# Reading a minibinder's interface with a NADAR domain

A leucine on one of the target's helices lies at the centre of this site, with a proline, a histidine and a glutamate just before it. The target is a NADAR domain-containing protein, and the binder is a helical minibinder of 71 residues.

Target sequence: MRIIEFYLHTDPWGELSNFHPAPIHLDGQRWPTTEHYFQAAKFPGTPHAELIRLAATPDRAKQLGGDRAAPLRADWLAVRDEVMRTALRAKFTQHEQLRALLLDTADAQLVEHTVNDHYCGDGGDGSGVNRLGLLLMQVRAELS

Starting binder: MKISRRDFEATVRAFVPVGRHMFAMAGEEDAKNERQFVDTLVEGIYAYLRKRGYDVIRADIRAAVKKVMAE

In silico complex, binder last:
Amino acid sequence: MRIIEFYLHTDPWGELSNFHPAPIHLDGQRWPTTEHYFQAAKFPGTPHAELIRLAATPDRAKQLGGDRAAPLRADWLAVRDEVMRTALRAKFTQHEQLRALLLDTADAQLVEHTVNDHYCGDGGDGSGVNRLGLLLMQVRAELS
Amino acid sequence: MKISRRDFEATVRAFVPVGRHMFAMAGEEDAKNERQFVDTLVEGIYAYLRKRGYDVIRADIRAAVKKVMAE
Repeated sequence: MRIIEFYLHTDPWGELSNFHPAPIHLDGQRWPTTEHYFQAAKFPGTPHAELIRLAATPDRAKQLGGDRAAPLRADWLAVRDEVMRTALRAKFTQHEQLRALLLDTADAQLVEHTVNDHYCGDGGDGSGVNRLGLLLMQVRAELS
Repeated sequence: MKISRRDFEATVRAFVPVGRHMFAMAGEEDAKNERQFVDTLVEGIYAYLRKRGYDVIRADIRAAVKKVMAE
């Protein structure tokens, strides 16, 4: 079984990272990265969402999305996978070179290898859910 | 469509404190950051209101943002 681990957007296979600078168009707006879209989706219809979209970097967008003072949507845990899948589908359909790169991973298992995100990644030791890797593999199958 | 003065002012007053908190989280607090801060608020408010179908112009938003900031 072939495994592709990715981590920083500047590392090999970093194009799979939500931080990769691949703008997407969704909901009538431009989003600098899938990270911006994911974080803003936590606060739909609010000033928080618009200001996250305008964040200068995906690091800033993630920081702003983690603000416990911000009004997190009540159903976030129920919708976050579909929000991420929507963003990933847009990224890999709107950028042909990225679509080709994703398809080149063929049937490899994709794992985001980070200690800081047990939802999106594997937790650094394989204990995380690796949700980003799972969703990338789902989008890969849809585009095949 | 036209936005009422009351709703326009309420929107600006909702954005300014959120923007201040977000810029404080990022540590951006000098005069150069104030211009960037105002520009970001204007674009955020513009996008927010346009998405809801309101006819607005950035100059009016900028003036309102500066007024609220001066209070």

Every structure and outcome here is computed, and none has been tested by experiment.

In the starting model, the binder's F15, V18, M22 and L41 gather around that leucine, the target's L51. Further out, the binder's H21 and M25 reach the target's D67, and the binder's E28 pairs with the target's R60.

Each variant makes one replacement in the binder and is compared with the incumbent, the best design so far. The starting binder is the first incumbent.

## The helical face around the target's P47 and L51

Would G19F be predicted to mature affinity?

Prediction: No, it erodes affinity severely. G19, in the binder's first helix, only grazes the target's L51, and with phenylalanine there the binder has no reliable placement. Glycine lets neighbouring surfaces approach closely, so a ring probably demands room that is not available.

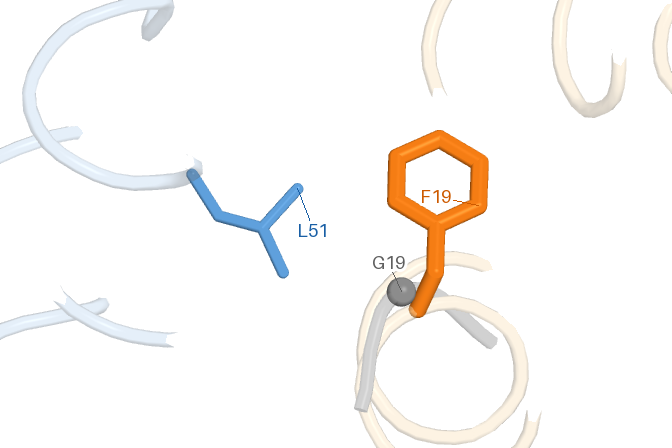
G19F beside the target's L51, with the old residue in gray, the new side chain in orange and the target in blue. Throughout, dashed lines are the polar contacts of just the one model drawn; the text goes by what most predictions agree on, which may be fewer bonds.

Would you expect A14Y to destabilise the complex?

Prediction: Yes, it is likely much less stable. A14, also in the first helix, brushes the target's P47. Aromatic rings often stack well against proline, but this variant yields no trustworthy complex. Tyrosine's broad, rigid ring may be hard to fit at this edge.

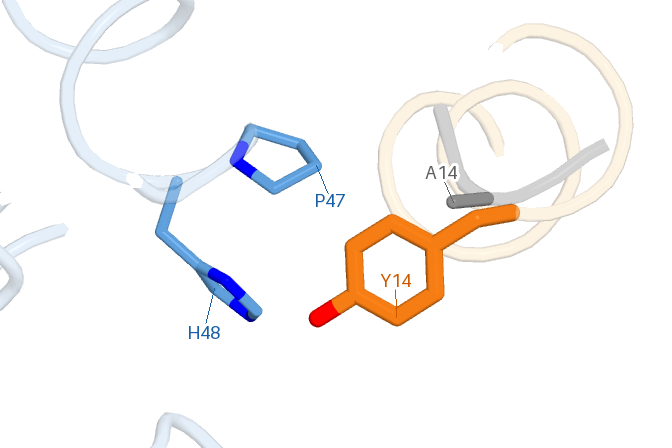
A14Y laid onto the earlier pose, near the target's P47 and H48.

Does G44K strengthen predicted binding?

Prediction: No, binding gets far weaker. G44, in the binder's third helix, lies lightly against the target's E50 and L54. Lysine could in principle pair with E50, yet no dependable binding arrangement emerges. As at position 19, the absence of a side chain may be what lets the helices meet.

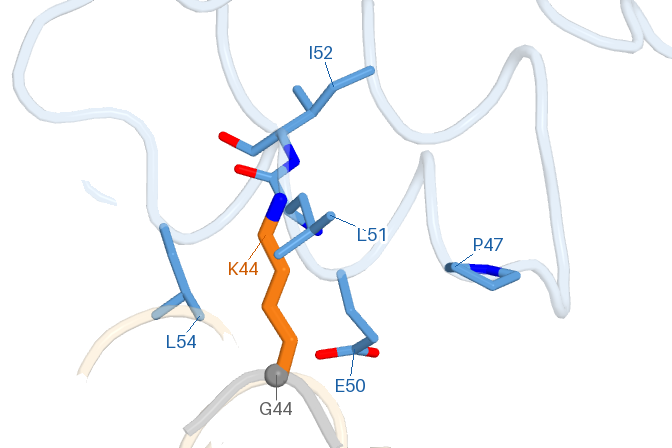
G44K laid onto the earlier pose, facing the target's E50, L51 and L54.

Up, down or flat: expected binding after V18P?

Prediction: Sharply down. The binder's V18 nestles against the target's P47, H48 and L51, whereas the proline variant cannot be placed with confidence. Proline lacks the backbone NH needed for helical hydrogen bonding, and it probably distorts the first helix just where that helix meets the target.

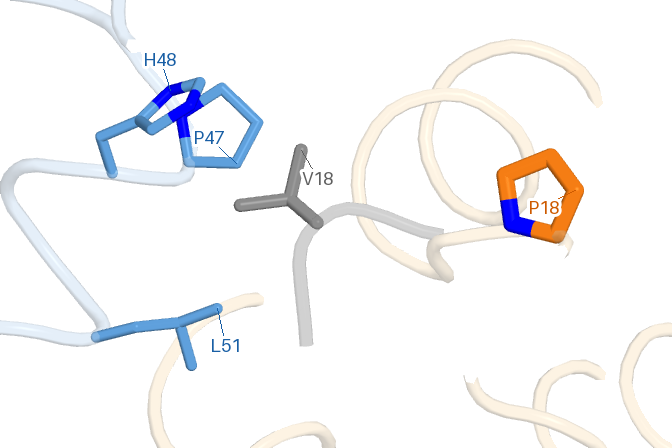
V18P laid onto the earlier pose, with the target's P47, H48 and L51.

Would M22E count as affinity maturation in the model?

Prediction: No, much affinity is lost. The binder's M22 rests among the target's H48, L51 and L64, a largely nonpolar setting that suits a flexible, oily side chain. With glutamate, the docking becomes uncertain. The likely cost is stripping water from a charge to put it between leucines.

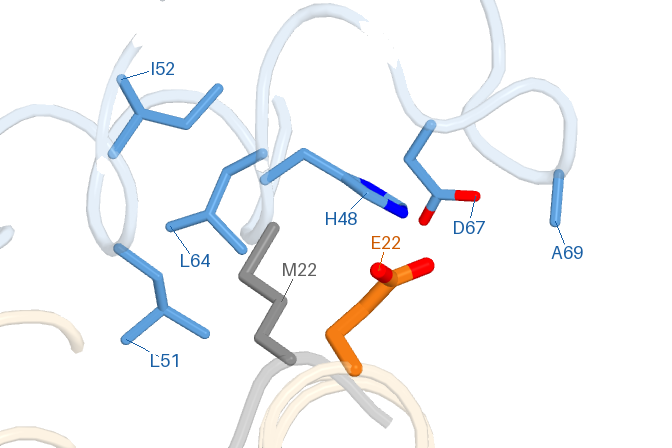
M22E laid onto the earlier pose, among target residues including H48, L51 and L64.

Is F15I expected to destabilise the complex?

Prediction: Yes, and heavily. The binder's F15 spreads its ring across the target's P47, E50 and L51, and isoleucine leaves no credible bound structure. Nonpolar character alone is apparently insufficient, perhaps because a shorter, branched side chain cannot cover the same surface.

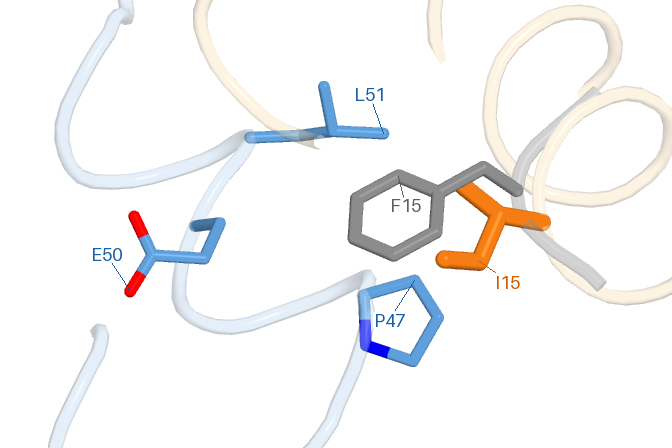
F15I laid onto the earlier pose, against the target's P47, E50 and L51.

Does F15Y tighten modelled binding?

Prediction: No, binding is much weaker. Tyrosine keeps the ring that lies over the target's P47, E50 and L51 and adds only a hydroxyl, yet the binder again finds no convincing position. Together, the isoleucine and tyrosine variants suggest a close fit to phenylalanine, with little allowance for a different shape or a polar tip.

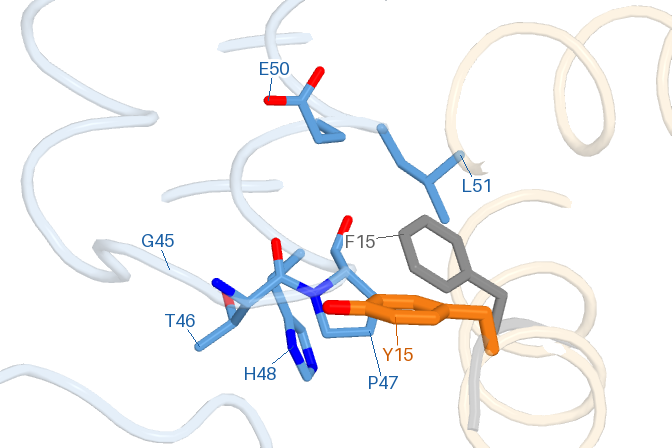
F15Y laid onto the earlier pose, near target residues including T46, P47, E50 and L51.

## The rim and the helices that frame it

Up, down or flat: predicted binding after R52L?

Prediction: Down, by a wide margin. R52, in the binder's third helix, makes only glancing contact with G45 in a target loop. Leucine removes both charge and reach, and the complex is no longer well defined. So faint a contact does not explain so large a loss.

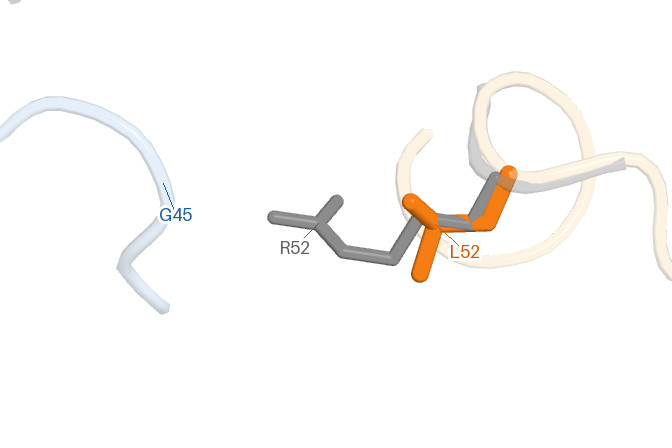
R52L laid onto the earlier pose, beside the target's G45.

Would E28P be expected to mature affinity?

Prediction: No, affinity falls steeply. E28, in the binder's second helix, forms a salt bridge with the target's R60. With proline, the model cannot settle on a bound position. The replacement both removes the charge and restricts the backbone, and this variant cannot separate the two effects.

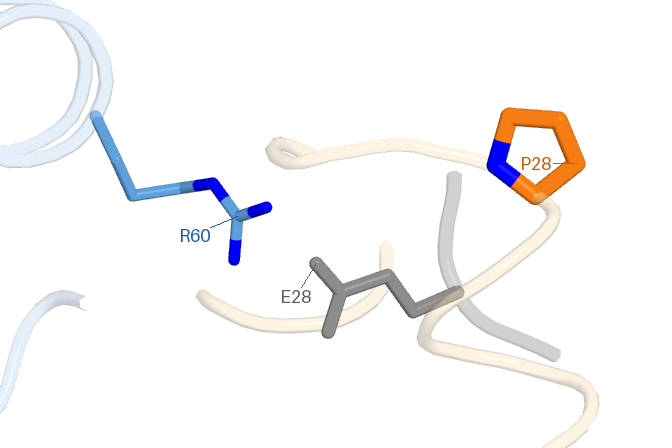
E28P laid onto the earlier pose, near the target's R60.

Would you expect R52Q to make the complex less stable?

Prediction: Yes, likely far less stable. Glutamine keeps a polar side chain where the binder's arginine skims the target's G45, but it gives no reliable complex either. Both leucine and glutamine are shorter than arginine and uncharged, so length or charge may matter here, possibly within the binder itself.

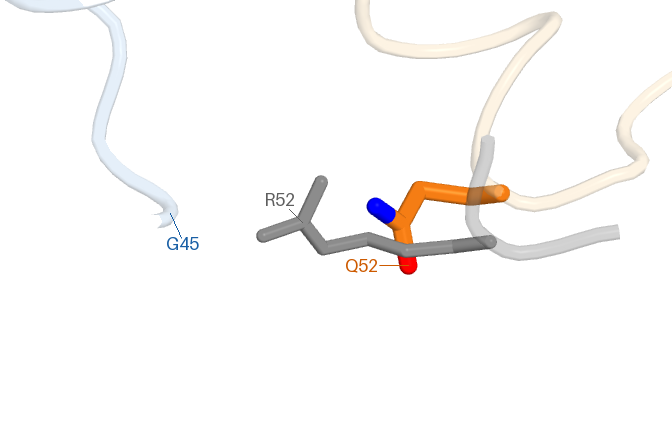
R52Q beside the target's G45.

Does L41K improve computed binding?

Prediction: No, binding weakens greatly. L41 reaches from the binder's third helix to the target's L51, a leucine-to-leucine contact. The lysine variant has no secure docking arrangement, plausibly because its charged end is unwelcome in this nonpolar cluster.

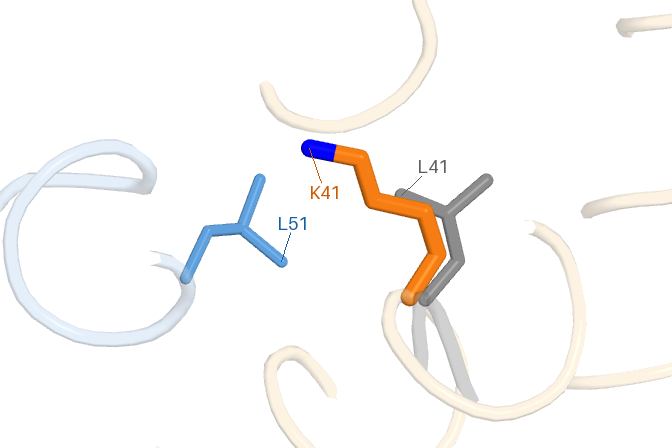
L41K laid onto the earlier pose, facing the target's L51.

Up, down or flat: modelled binding after T40L?

Prediction: Far down. T40, in the binder's third helix, sits against the target's L54. Leucine might seem a natural partner for another leucine, but it leaves the binder's placement in doubt. The space may suit a compact side chain better than a longer one.

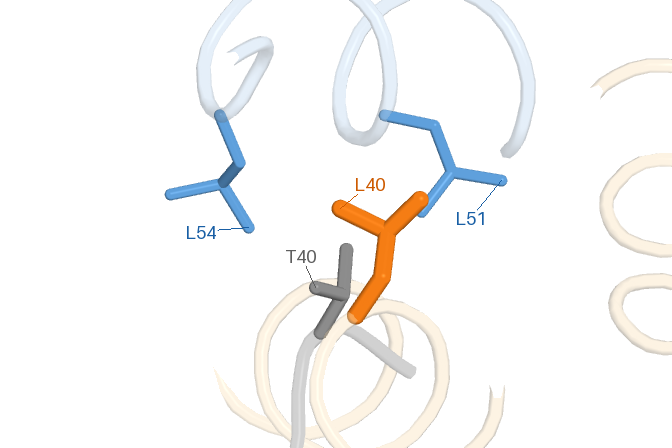
T40L with the target's L51 and L54.

Is M25N predicted to be an affinity-maturing change?

Prediction: No, it erodes affinity badly. M25, in the binder's first helix, leans on the target's Q63 and D67 and makes a backbone hydrogen bond to Q63. Asparagine keeps no lasting contact with the target, and the binder's A26 and E28 also lose hold of the target's R60. Methionine's long side chain seems to help seat this whole end of the binder.

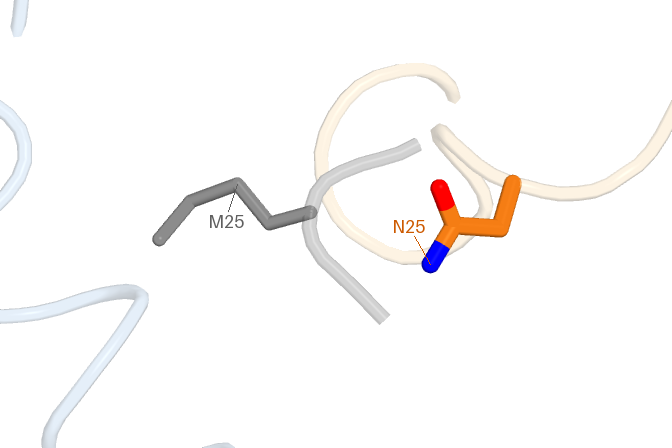
M25N with the old binder laid onto the new pose, where no target residue is close enough to be drawn.

## Along the target's helix, from L54 to P47

Should E43S be expected to destabilise the complex?

Prediction: Yes, substantially. E43, in the binder's third helix, just reaches the target's L54, and with serine no dependable complex forms in the model. Serine is shorter and less favourable in a helix, which may contribute, but the light contact alone does not account for the result.

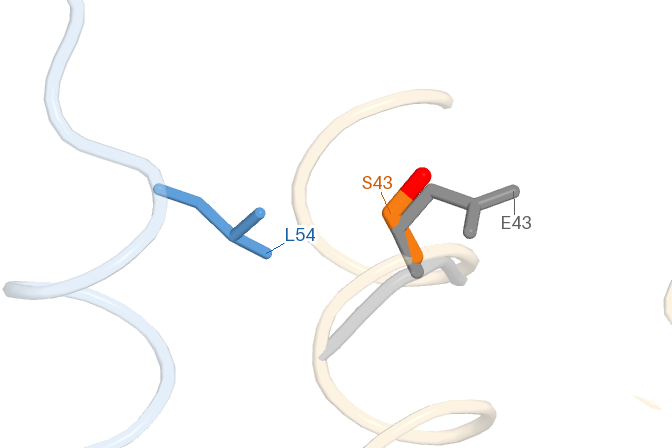
E43S near the target's L54.

Does A47Y strengthen binding in the model?

Prediction: No, binding gets much weaker. The binder's A47 lightly touches the target's Q29, E50 and R53, and tyrosine does no more than that. Meanwhile, the binder's T40, L41 and Y48 lose their packing against the target's L54, L51 and E50, respectively. The ring appears to prop the third helix away from the target.

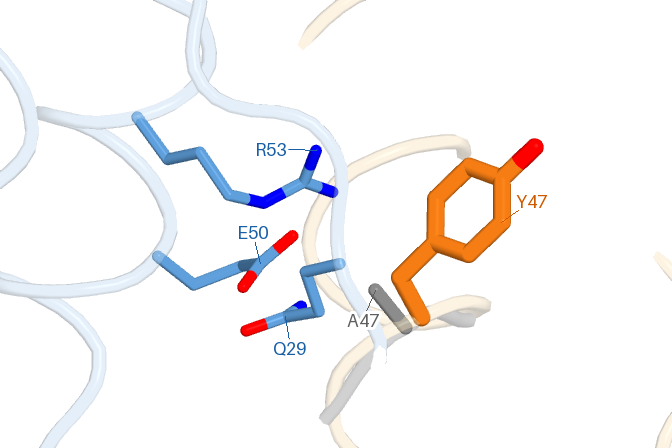
A47Y with the target's Q29, E50 and R53.

Up, down or flat: expected binding after L41I?

Prediction: Flat. Isoleucine keeps the contact that the binder's leucine makes with the target's L51. Set beside the lysine variant, this suggests that position 41 needs a nonpolar side chain but allows some freedom in branching. With no clear gain, L41I is not carried forward, and the starting binder remains the incumbent.

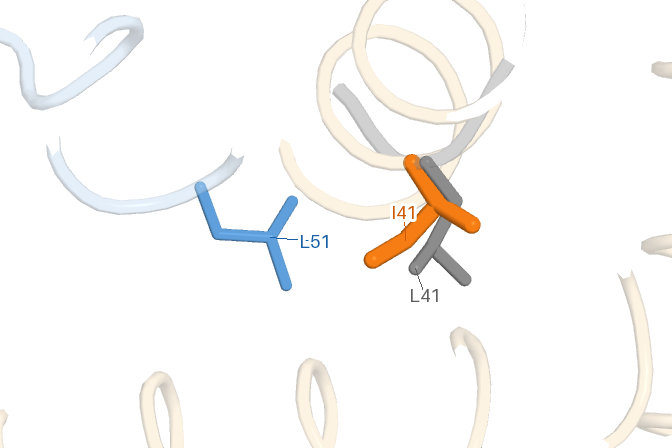
L41I against the target's L51.

Would A14E be predicted to mature affinity?

Prediction: Yes, it matures affinity. Where the binder's alanine only brushes the target's P47, glutamate packs against it. The binder's E43 also settles against the target's L54, although the binder's V18 loses its contact with the target's L51.

Glutamate's methylene groups can probably lie along the proline while its charge stays in water, a flexible fit that tyrosine's ring would not offer. A14E is carried forward, and this variant becomes the incumbent.

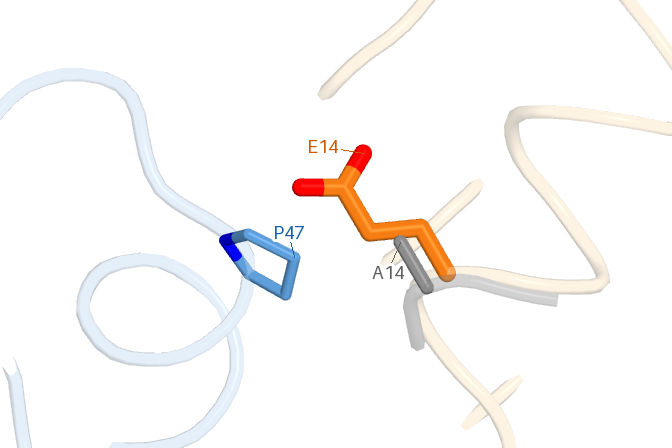
A14E against the target's P47.

## The polar flanks at the target's Q29 and R60

Would you expect K51S to destabilise the incumbent's complex?

Prediction: Yes, it is likely destabilised a great deal. K51, in the binder's third helix, makes light contact with the target's Q29 and E50, while serine has no persistent contact at all. A backbone hydrogen bond appears between the binder's M22 and the target's R60, but does not make up the loss. Lysine's reach and positive charge probably suit the acidic E50, so the lysine stays.

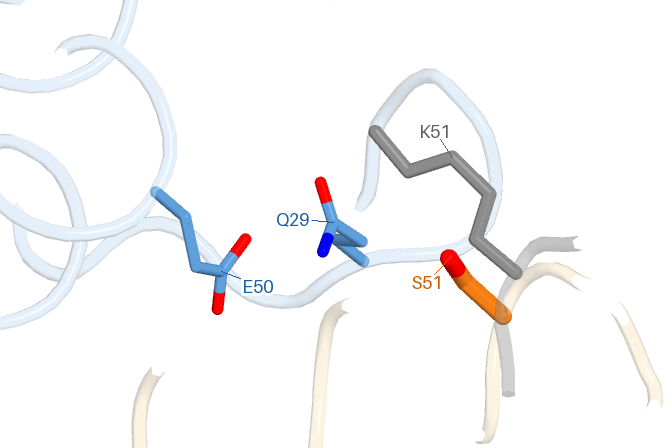
K51S near the target's Q29 and E50.

Does F23Q strengthen predicted binding?

Prediction: Yes, it strengthens binding. F23, in the binder's first helix, has no steady contact with the target. Glutamine lightly touches the target's R60, while the binder's A26 stops packing against that arginine. A polar amide may suit this charged flank better than a nonpolar ring, though the small contact changes do not fully explain the gain. F23Q is carried forward alongside A14E.

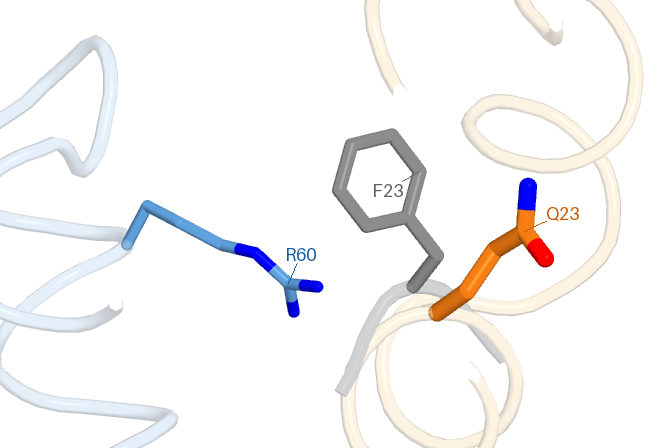
F23Q near the target's R60.

## The whole interface

The best design overall is A14E/F23Q. Its predicted binding is far better than that of the starting binder, and its interface is modelled with confidence.

Final binder: MKISRRDFEATVREFVPVGRHMQAMAGEEDAKNERQFVDTLVEGIYAYLRKRGYDVIRADIRAAVKKVMAE

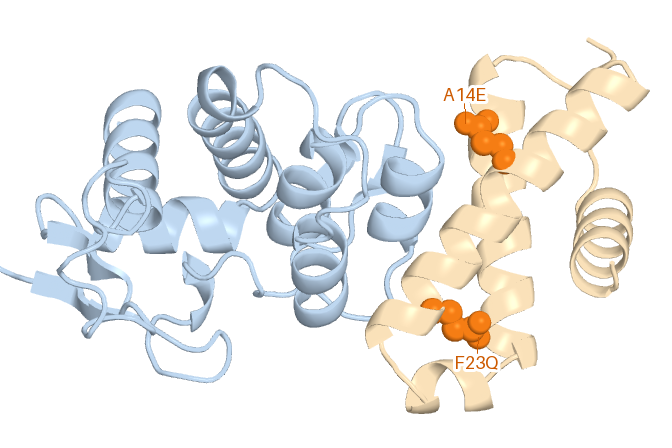
The final complex, with the target in pale blue, the binder in pale orange and the side chains of A14E/F23Q as orange spheres.

In this model, the binder's V18 again meets the target's L51, and the binder's K51 forms a hydrogen bond with the target's Q29 and a salt bridge with its E50. The target's R60 is held by a backbone hydrogen bond from the binder's M22, and the starting salt bridge from the binder's E28 is no longer among the contacts.

The predictions favor a closely fitted nonpolar cluster around the target's P47, H48, L51 and L64. On the binder, that means phenylalanine at 15, valine at 18, methionine at 22 and leucine or isoleucine at 41. The binder's M25 extends this surface to the target's Q63 and D67, while its T40 and E43 cover the target's L54. The binder's H21 and Y48, neither of which is varied, meet the target's D67 and E50, respectively.

Around the edge, the predictions favor long, polar side chains on the binder: glutamate at 14 beside the target's P47, glutamine at 23 near its R60, lysine at 51 for its Q29 and E50, and arginine at 52.

They disfavor added bulk at the binder's G19, T40, G44 and A47, tyrosine at 14 or 15, charge at 22 or 41, proline at 18 or 28, and shorter side chains at 15, 25, 43, 51 or 52. On this target, a position that hardly touches the surface is not necessarily free to change.